Editing a nanobody against a fibronectin type-III domain-containing protein

The target, from a Verrucomicrobiota fibronectin type-III domain-containing protein: MLDLSISGDQVYVNWGWQGYSAFLDQCELQVDRADSKGFVMLAIDTTPGYTDTQPFPSAPAKWTYQAIYRVADNRVGQWSNAVSIAVGV

The starting nanobody, numbered sequentially along its chain: EVQLVESGGGLVQAGGSLRLSCAASGFTISKGLTTWYRQAPGKEREWVAAIFPDGSTEYADSVKGRFTISRDNSKNTVYLQMNSLKPEDTAVYYCNVVRRLGPGSRNQYWGQGTQVTVSS

Modelled complex:
């Protein structure tokens, strides 16, 4: 359910409530920037869409994003399919 | 009437510390999700840290281990303790509170921001 694009020199993460906004509180976004840290917190977001402000690396890399919804301070449901985009080219 | 007022910003040398405050009036701050964002000139706003109503916290990777978000319910205030500051932390820091009012309805409140400048 994540859709990624390059906007300027940054990755834009397009996410939505999928019609369930009445029952959900936040969307937790995570990113793996291919830096051996694995997935790390990008944002706890309450409004669809988020721009990853991390500058692109000088060498080509693949950044991978995933998301999960939250209710009452807890993750609910399943992680989204992880989605990748090429950066640094 | 809901108000959020940030304070505690200023000029500090790299390696220094600052504590930001977000004081709320017109509602109980622990009833909402409080988030610190920051925005440098010409850049998109960046998520920094959040504290949930139950007191749990989350941090952006770039600040984890250096910044601590906390809340004092008796003063209706959320804090951001910023240690080991770097020039790249230079930004206007904004306090944001989101409260769920009911099904499909959320109010979002923003402060006016406080400037943090970190010199090398």
């Amino acid at each position: 359910m994540l859709d990624l694009s390059i906007s300027g020199d940054q990755v834009y993460v397009n996410w939505g409530w999928q019609g369930y906004s009445a029952f959900l509180d936040q969307c937790e976004l995570q990113v793996d920037r291919a830096d051996s840290k694995g997935f790390v917190m990008l944002a706890i977001d309450t409004t669809p869409g988020y721009t990853d402000t991390q500058p692109f690396p000088s060498a080509p890399a693949k950044w991978t994003y995933q998301a999960i919804y939250r209710v009452a301070d807890n993750r609910v449901g399943q992680w989204s399919n992880a989605v990748s985009i090429a950066v640094g080219v | 009437e809901v108000q959020l007022v940030e304070s505690g910003g200023g000029l500090v040398q790299a390696g220094g510390s600052l504590r930001l405050s977000c004081a709320a009036s017109g509602f109980t701050i622990s009833k909402g999700l409080t988030t610190w964002y920051r925005q440098a000139p010409g850049k998109e706003r960046e998520w920094v840290a959040a504290i949930f109503p139950d007191g749990s916290t989350e941090y952006a990777d770039s600040v984890k281990g250096r910044f601590t978000i906390s809340r004092d319910n008796s003063k209706n205030t959320v804090y951001l303790q910023m240690n080991s500051l770097k020039p790249e932390d230079t930004a206007v820091y904004y306090c944001n509170v989101v409260r769920r009012l009911g099904p499909g309805s959320r109010n979002q409140y923003w402060g006016q921001g406080t400037q943090v400048t970190v010199s090398s």

Every structure and outcome here is a model's prediction, untested by experiment.

How do F52L and R106M together affect the binder's affinity? Result: predicted affinity decreases sharply. In the starting design, our first incumbent, F52 in CDR2 rests against target I44, R70 and D73. R106 in CDR3 lies against target W17 and hydrogen-bonds to the backbone of S21 and L24. The candidate cannot be placed reliably, and either edit could be responsible.

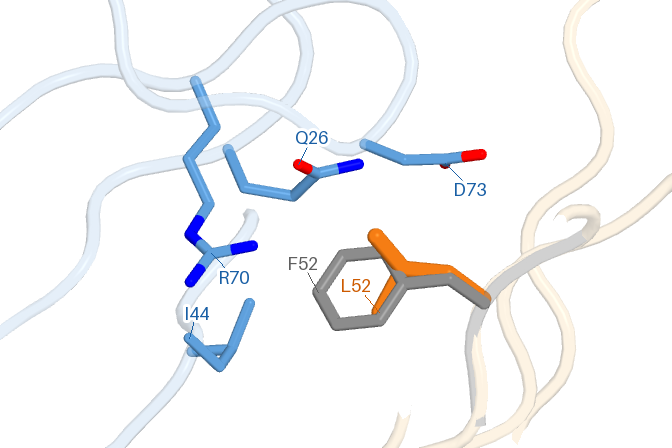
F52L overlaid near target I44, R70 and D73, with the old side chain gray, the new one orange and target residues blue. Throughout, dashed lines are the polar contacts of just the one model drawn; the text goes by what most predictions agree on, which may be fewer bonds.

Is F52L with R100Y favourable or unfavourable? Result: strongly unfavourable, the model predicts, with no dependable pose. Besides shrinking F52, this removes CDR3's R100, which forms a salt bridge with target D25 and a hydrogen bond to the A22 backbone. Tyrosine cannot supply that charge.

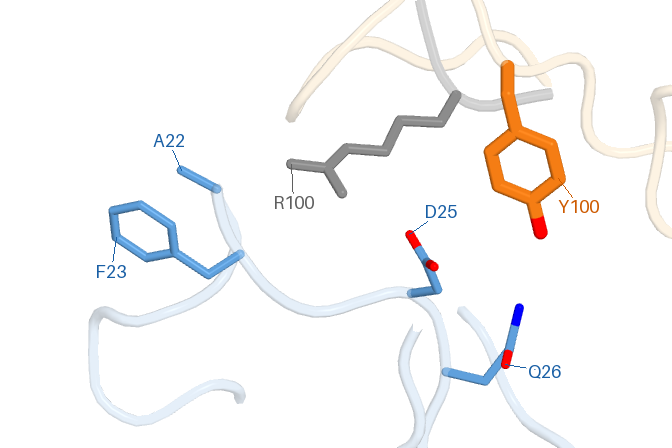
R100Y overlaid on the incumbent's pose near target A22 and D25.

Does R100D cost us anything? Result: yes, much predicted binding is lost, and the pose becomes uncertain. Aspartate would face target D25 with a like charge, probably turning attraction into repulsion.

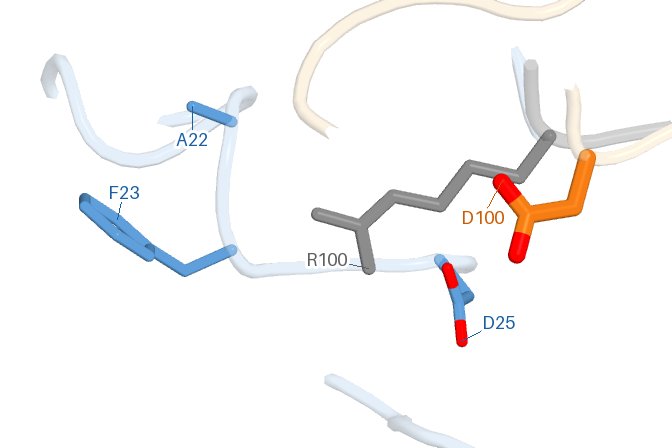
R100D overlaid near target A22, F23 and D25.

Would you expect D54G with E58M to loosen the binder's hold? Result: yes, the modelled hold loosens greatly, leaving no clear placement. In CDR2, D54 hydrogen-bonds through its backbone to target D73, despite their like charges. E58 lies against target M41 and I44 and pairs with R70. Methionine forfeits that salt bridge, though the edits' effects cannot be separated here.

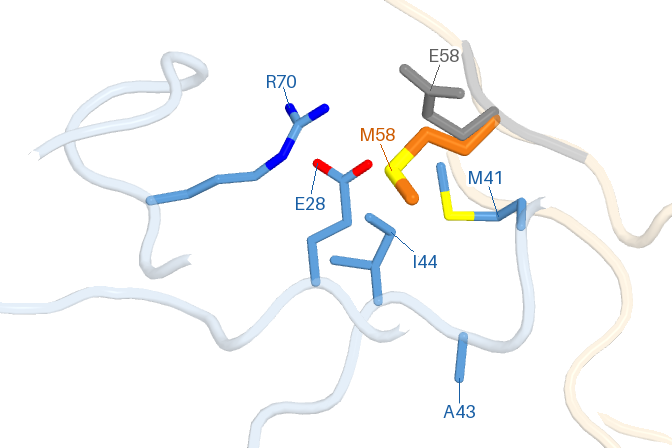
E58M overlaid near target M41, I44 and R70.

Is binding up, down or flat after E58D? Result: down, by prediction. Aspartate keeps the contacts with target M41 and I44 and the salt bridge to R70, so no lost contact explains it. Perhaps glutamate's extra reach gives better geometry.

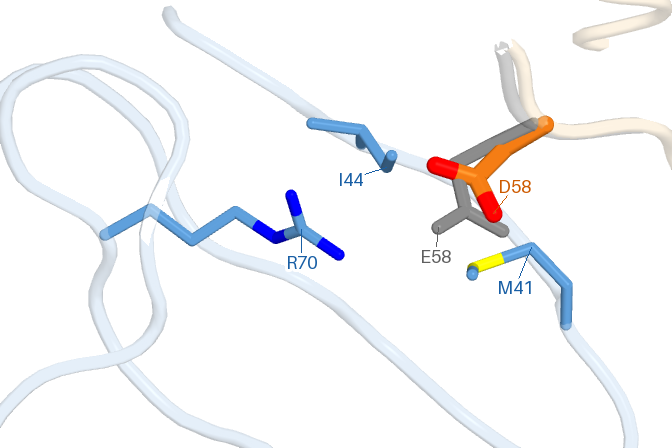
E58D beside target M41, I44 and R70.

Does F52K with E58Y favour binding or disfavour it? Result: it strongly disfavours predicted binding, and no trustworthy pose emerges. Both original residues touch target I44 and R70. The edits bring a positive charge near R70 while removing its acidic partner, a plausible mismatch.

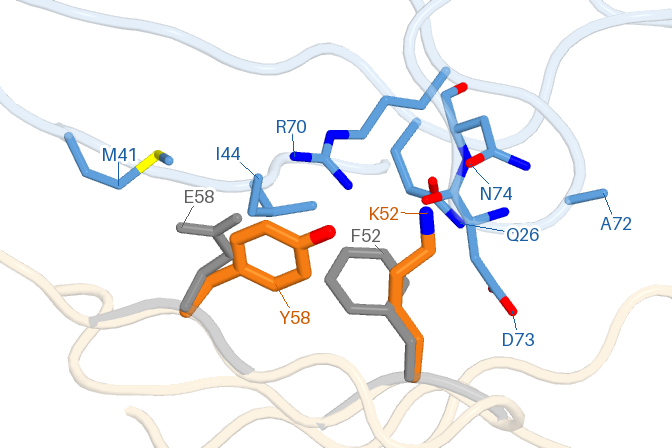
F52K and E58Y overlaid near target M41, I44, R70 and D73.

What do the CDR3 edits P103I and R106W do to affinity? Result: computed affinity decreases, and the placement is unreliable. P103 only grazes target A22, but may stiffen its own loop. Tryptophan may struggle to reproduce R106's hydrogen bonds to the target backbone.

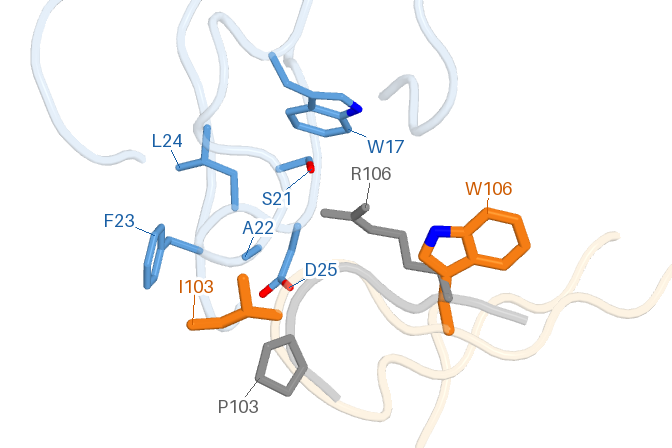
P103I and R106W overlaid near target W17, S21, A22 and L24.

Is R106D favourable or unfavourable? Result: very unfavourable in the model, which finds no convincing pose. Aspartate is short and cannot donate arginine's hydrogen bonds to the backbone of target S21 and L24. It also brings negative charge near target D25.

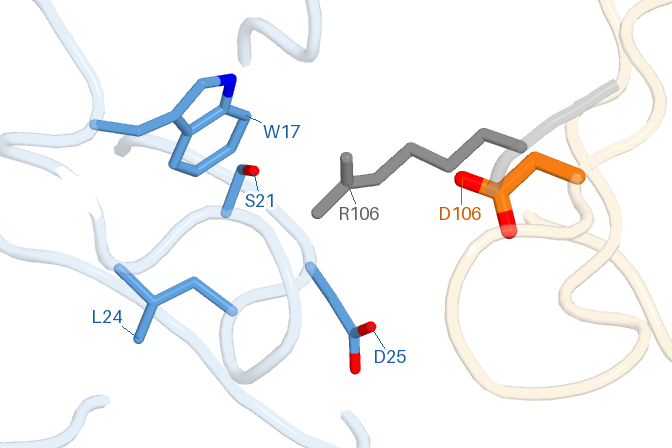
R106D overlaid near target W17, S21, L24 and D25.

Is there a cost to R100W? Result: yes, a large predicted loss, with the pose unresolved. Tryptophan offers bulk but no salt bridge to target D25. Together with R100D, this suggests that the site needs positive charge.

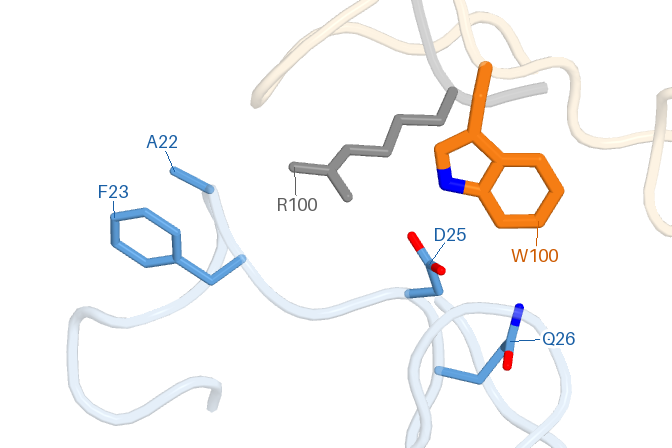
R100W overlaid near target A22, D25 and Q26.

Would F52H with P53K loosen the hold? Result: no, the predicted hold is about unchanged, and the incumbent stays. H52 gives up phenylalanine's contacts with target I44 and R70 but hydrogen-bonds to D73. K53 adds a backbone hydrogen bond to target D73, which proline only brushed. Polar gains may offset lost packing.

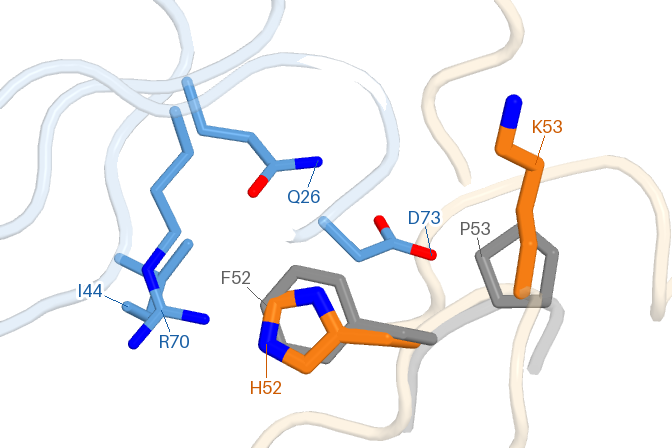
F52H and P53K with target I44, R70 and D73.

Up, down or flat after F52Y and Y59L? Result: far down in the prediction, without a credible pose. Tyrosine adds a hydroxyl where F52 meets target I44, R70 and D73, possibly crowding the site. Y59, also in CDR2, only skims target M41, but its replacement could matter too.

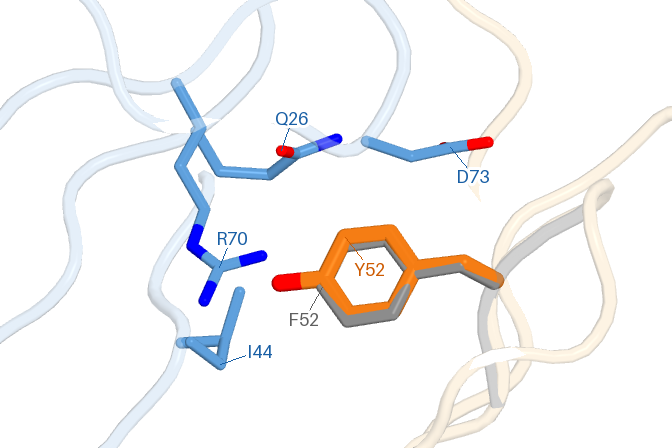
F52Y overlaid near target I44, R70 and D73.

Does Y59L with R106T favour binding? Result: it disfavours modelled binding. L59 skims target M41 just as tyrosine did. T106 loses the W17 contact and the hydrogen bonds to target S21 and L24, only brushing D25, which makes it the likelier cause.

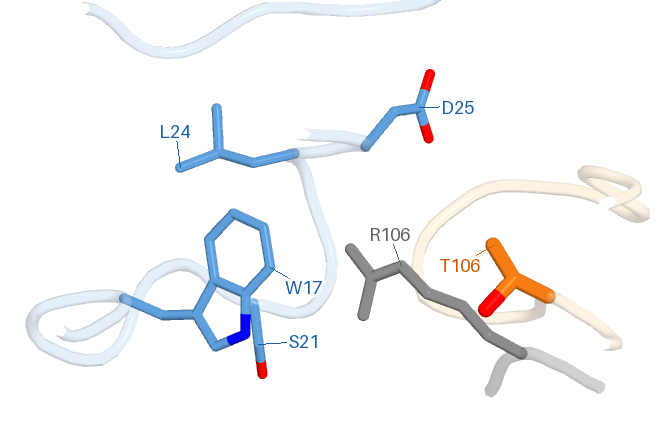
R106T with target W17, S21, L24 and D25.

How do G32K and Q108H affect affinity? Result: predicted affinity increases, and this candidate becomes the incumbent. In CDR1, G32 had no lasting contact, whereas K32 forms a salt bridge with target D73. In CDR3, H108 settles against target T46, which glutamine only grazed. Elsewhere, binder R45 pairs with target D45, and binder E58 leaves target I44. Either edit could account for the gain.

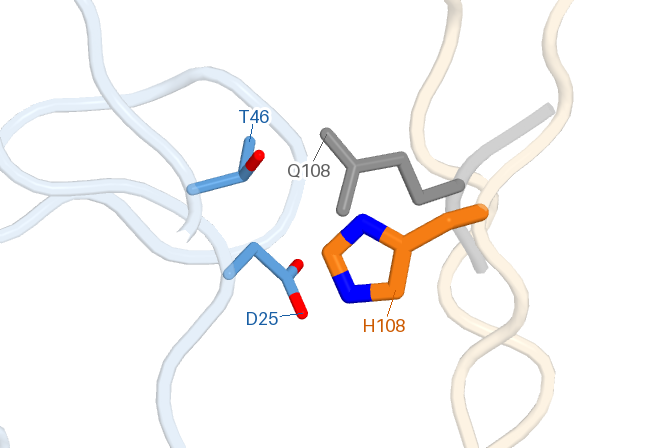
Q108H near target D25 and T46, with the old binder laid onto the new pose.

Is E58F with R106Y favourable or unfavourable? Result: markedly unfavourable by prediction, with no secure placement. In the incumbent, E58 touches target M41, while R106 lies against target L24 and D25 and still bonds to the S21 and L24 backbone. Rings may fit poorly where these flexible, charged side chains sit.

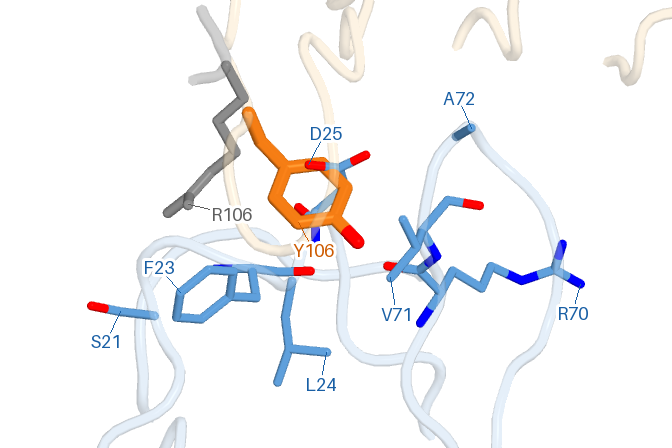
R106Y overlaid near target S21, L24 and D25.

Do G102S and G104R cost us anything? Result: no, predicted binding improves, and both CDR3 edits enter the incumbent. Glycine 104 only brushed target A22, whereas R104 rests against F23. Position 102 makes no persistent contact before or after. The new contact may help, as may a less floppy loop.

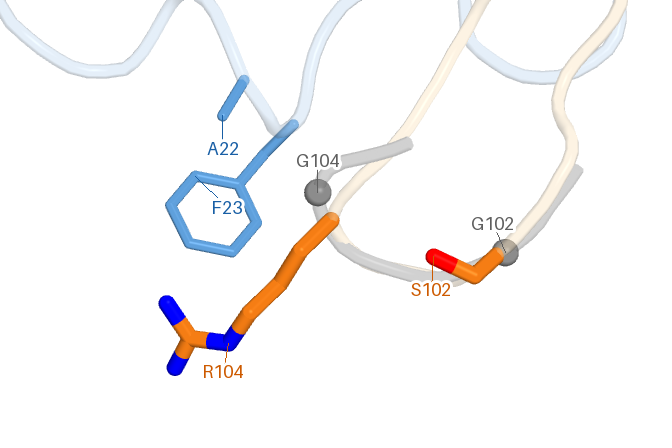
G102S and G104R near target A22 and F23.

Would you expect R99E to loosen the hold? Result: yes, the computed hold loosens. Neither side chain at this CDR3 position steadily touches the target. Elsewhere, binder K32 loses its salt bridge to target D73, and binder L33 trades target I44 and D73 for Q26. Binder W47 gains a hydrogen bond to target I44. These mixed changes offer no clear explanation, though added negative charge may suit this acidic surface poorly.

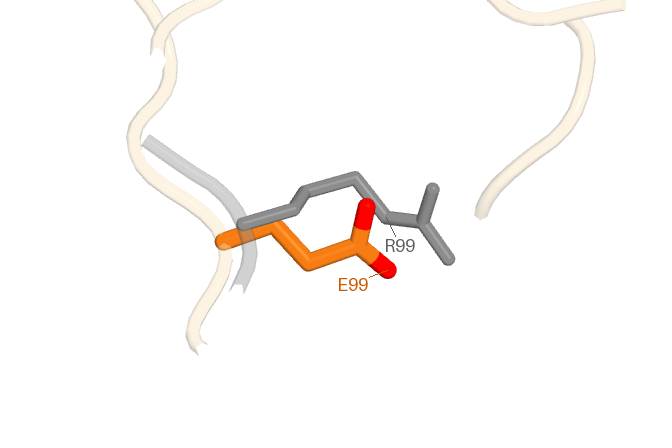
R99E, with the old binder laid onto the new pose and no target residue close enough to draw.

Up, down or flat after R106Y and H108Y? Result: far down, the model predicts. Y106 retains the hydrogen bonds to target S21 and L24 but loses contact with D25. Y108 still touches target T46 and adds a bond to its backbone. Binder K32, L33 and W47 rearrange as in the previous candidate. The contacts hardly explain so large a drop, though losing R106's charge may contribute.

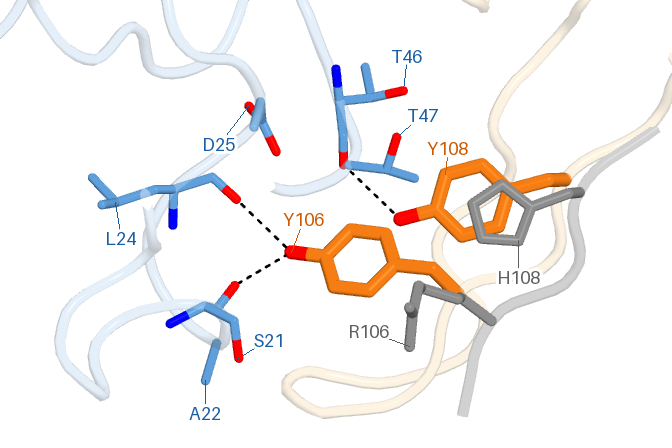
R106Y and H108Y near target S21, L24, D25 and T46, with the old binder laid onto the new pose.

Does D54G favour binding or disfavour it? Result: it favours predicted binding and is carried forward. D54 no longer had a steady contact in the incumbent. The pose now shifts, and G54 makes a backbone hydrogen bond to target D73. Binder A50 and W47 gain contacts with target I44, while binder K32 and L33 let go of D73. Removing a negative charge probably lets CDR2 approach D73 more comfortably. In hindsight, this casts suspicion on E58M in the earlier pairing, although the background differed.

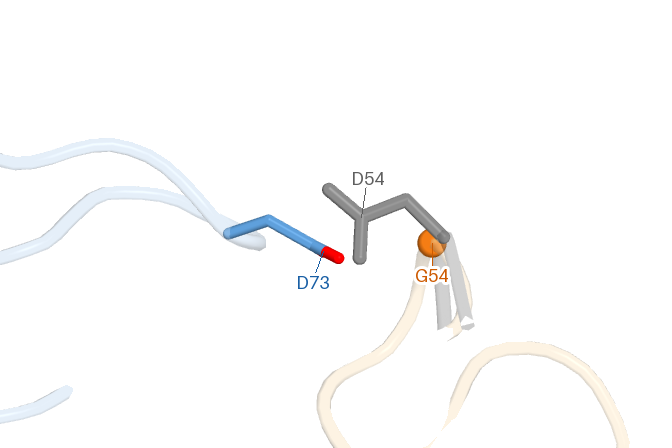
D54G beside target D73, with the old binder laid onto the new pose.

The best design carries G32K, D54G, G102S, G104R and Q108H. It has a confidently modelled interface and is predicted to bind far better than the start.

Its sequence: EVQLVESGGGLVQAGGSLRLSCAASGFTISKKLTTWYRQAPGKEREWVAAIFPGGSTEYADSVKGRFTISRDNSKNTVYLQMNSLKPEDTAVYYCNVVRRLSPRSRNHYWGQGTQVTVSS

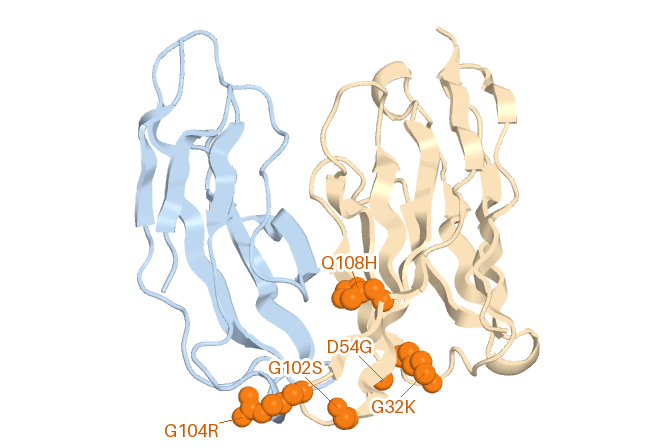
The final complex, with the target pale blue, the binder pale orange and the changed side chains as orange spheres.

So what does this target want? The predictions favour arginine at binder positions 100 and 106, where long, positive hydrogen-bond donors meet target D25 and the backbone around S21 to L24. Every candidate replacing either fares worse. They also favour glutamate at binder 58, opposite target R70, and a ring at 52: phenylalanine, or perhaps histidine alongside K53.

Around target D73, the model prefers glycine at binder 54, with the backbone of 54 to 56 supplying hydrogen bonds. Binder H108 bonds to target T46 and T47. The added K32, S102 and R104 belong to improved candidates, but their individual worth is unknown.

The remaining support is untested by edits. Binder W47 covers target M41 to I44 and Y50, binder L33 and A50 add hydrophobic contact with I44, and binder D61 pairs with target K37. The predictions argue against acids at binder 54, 99, 100 and 106, against shortening E58, and against trading the key arginines for aromatic bulk.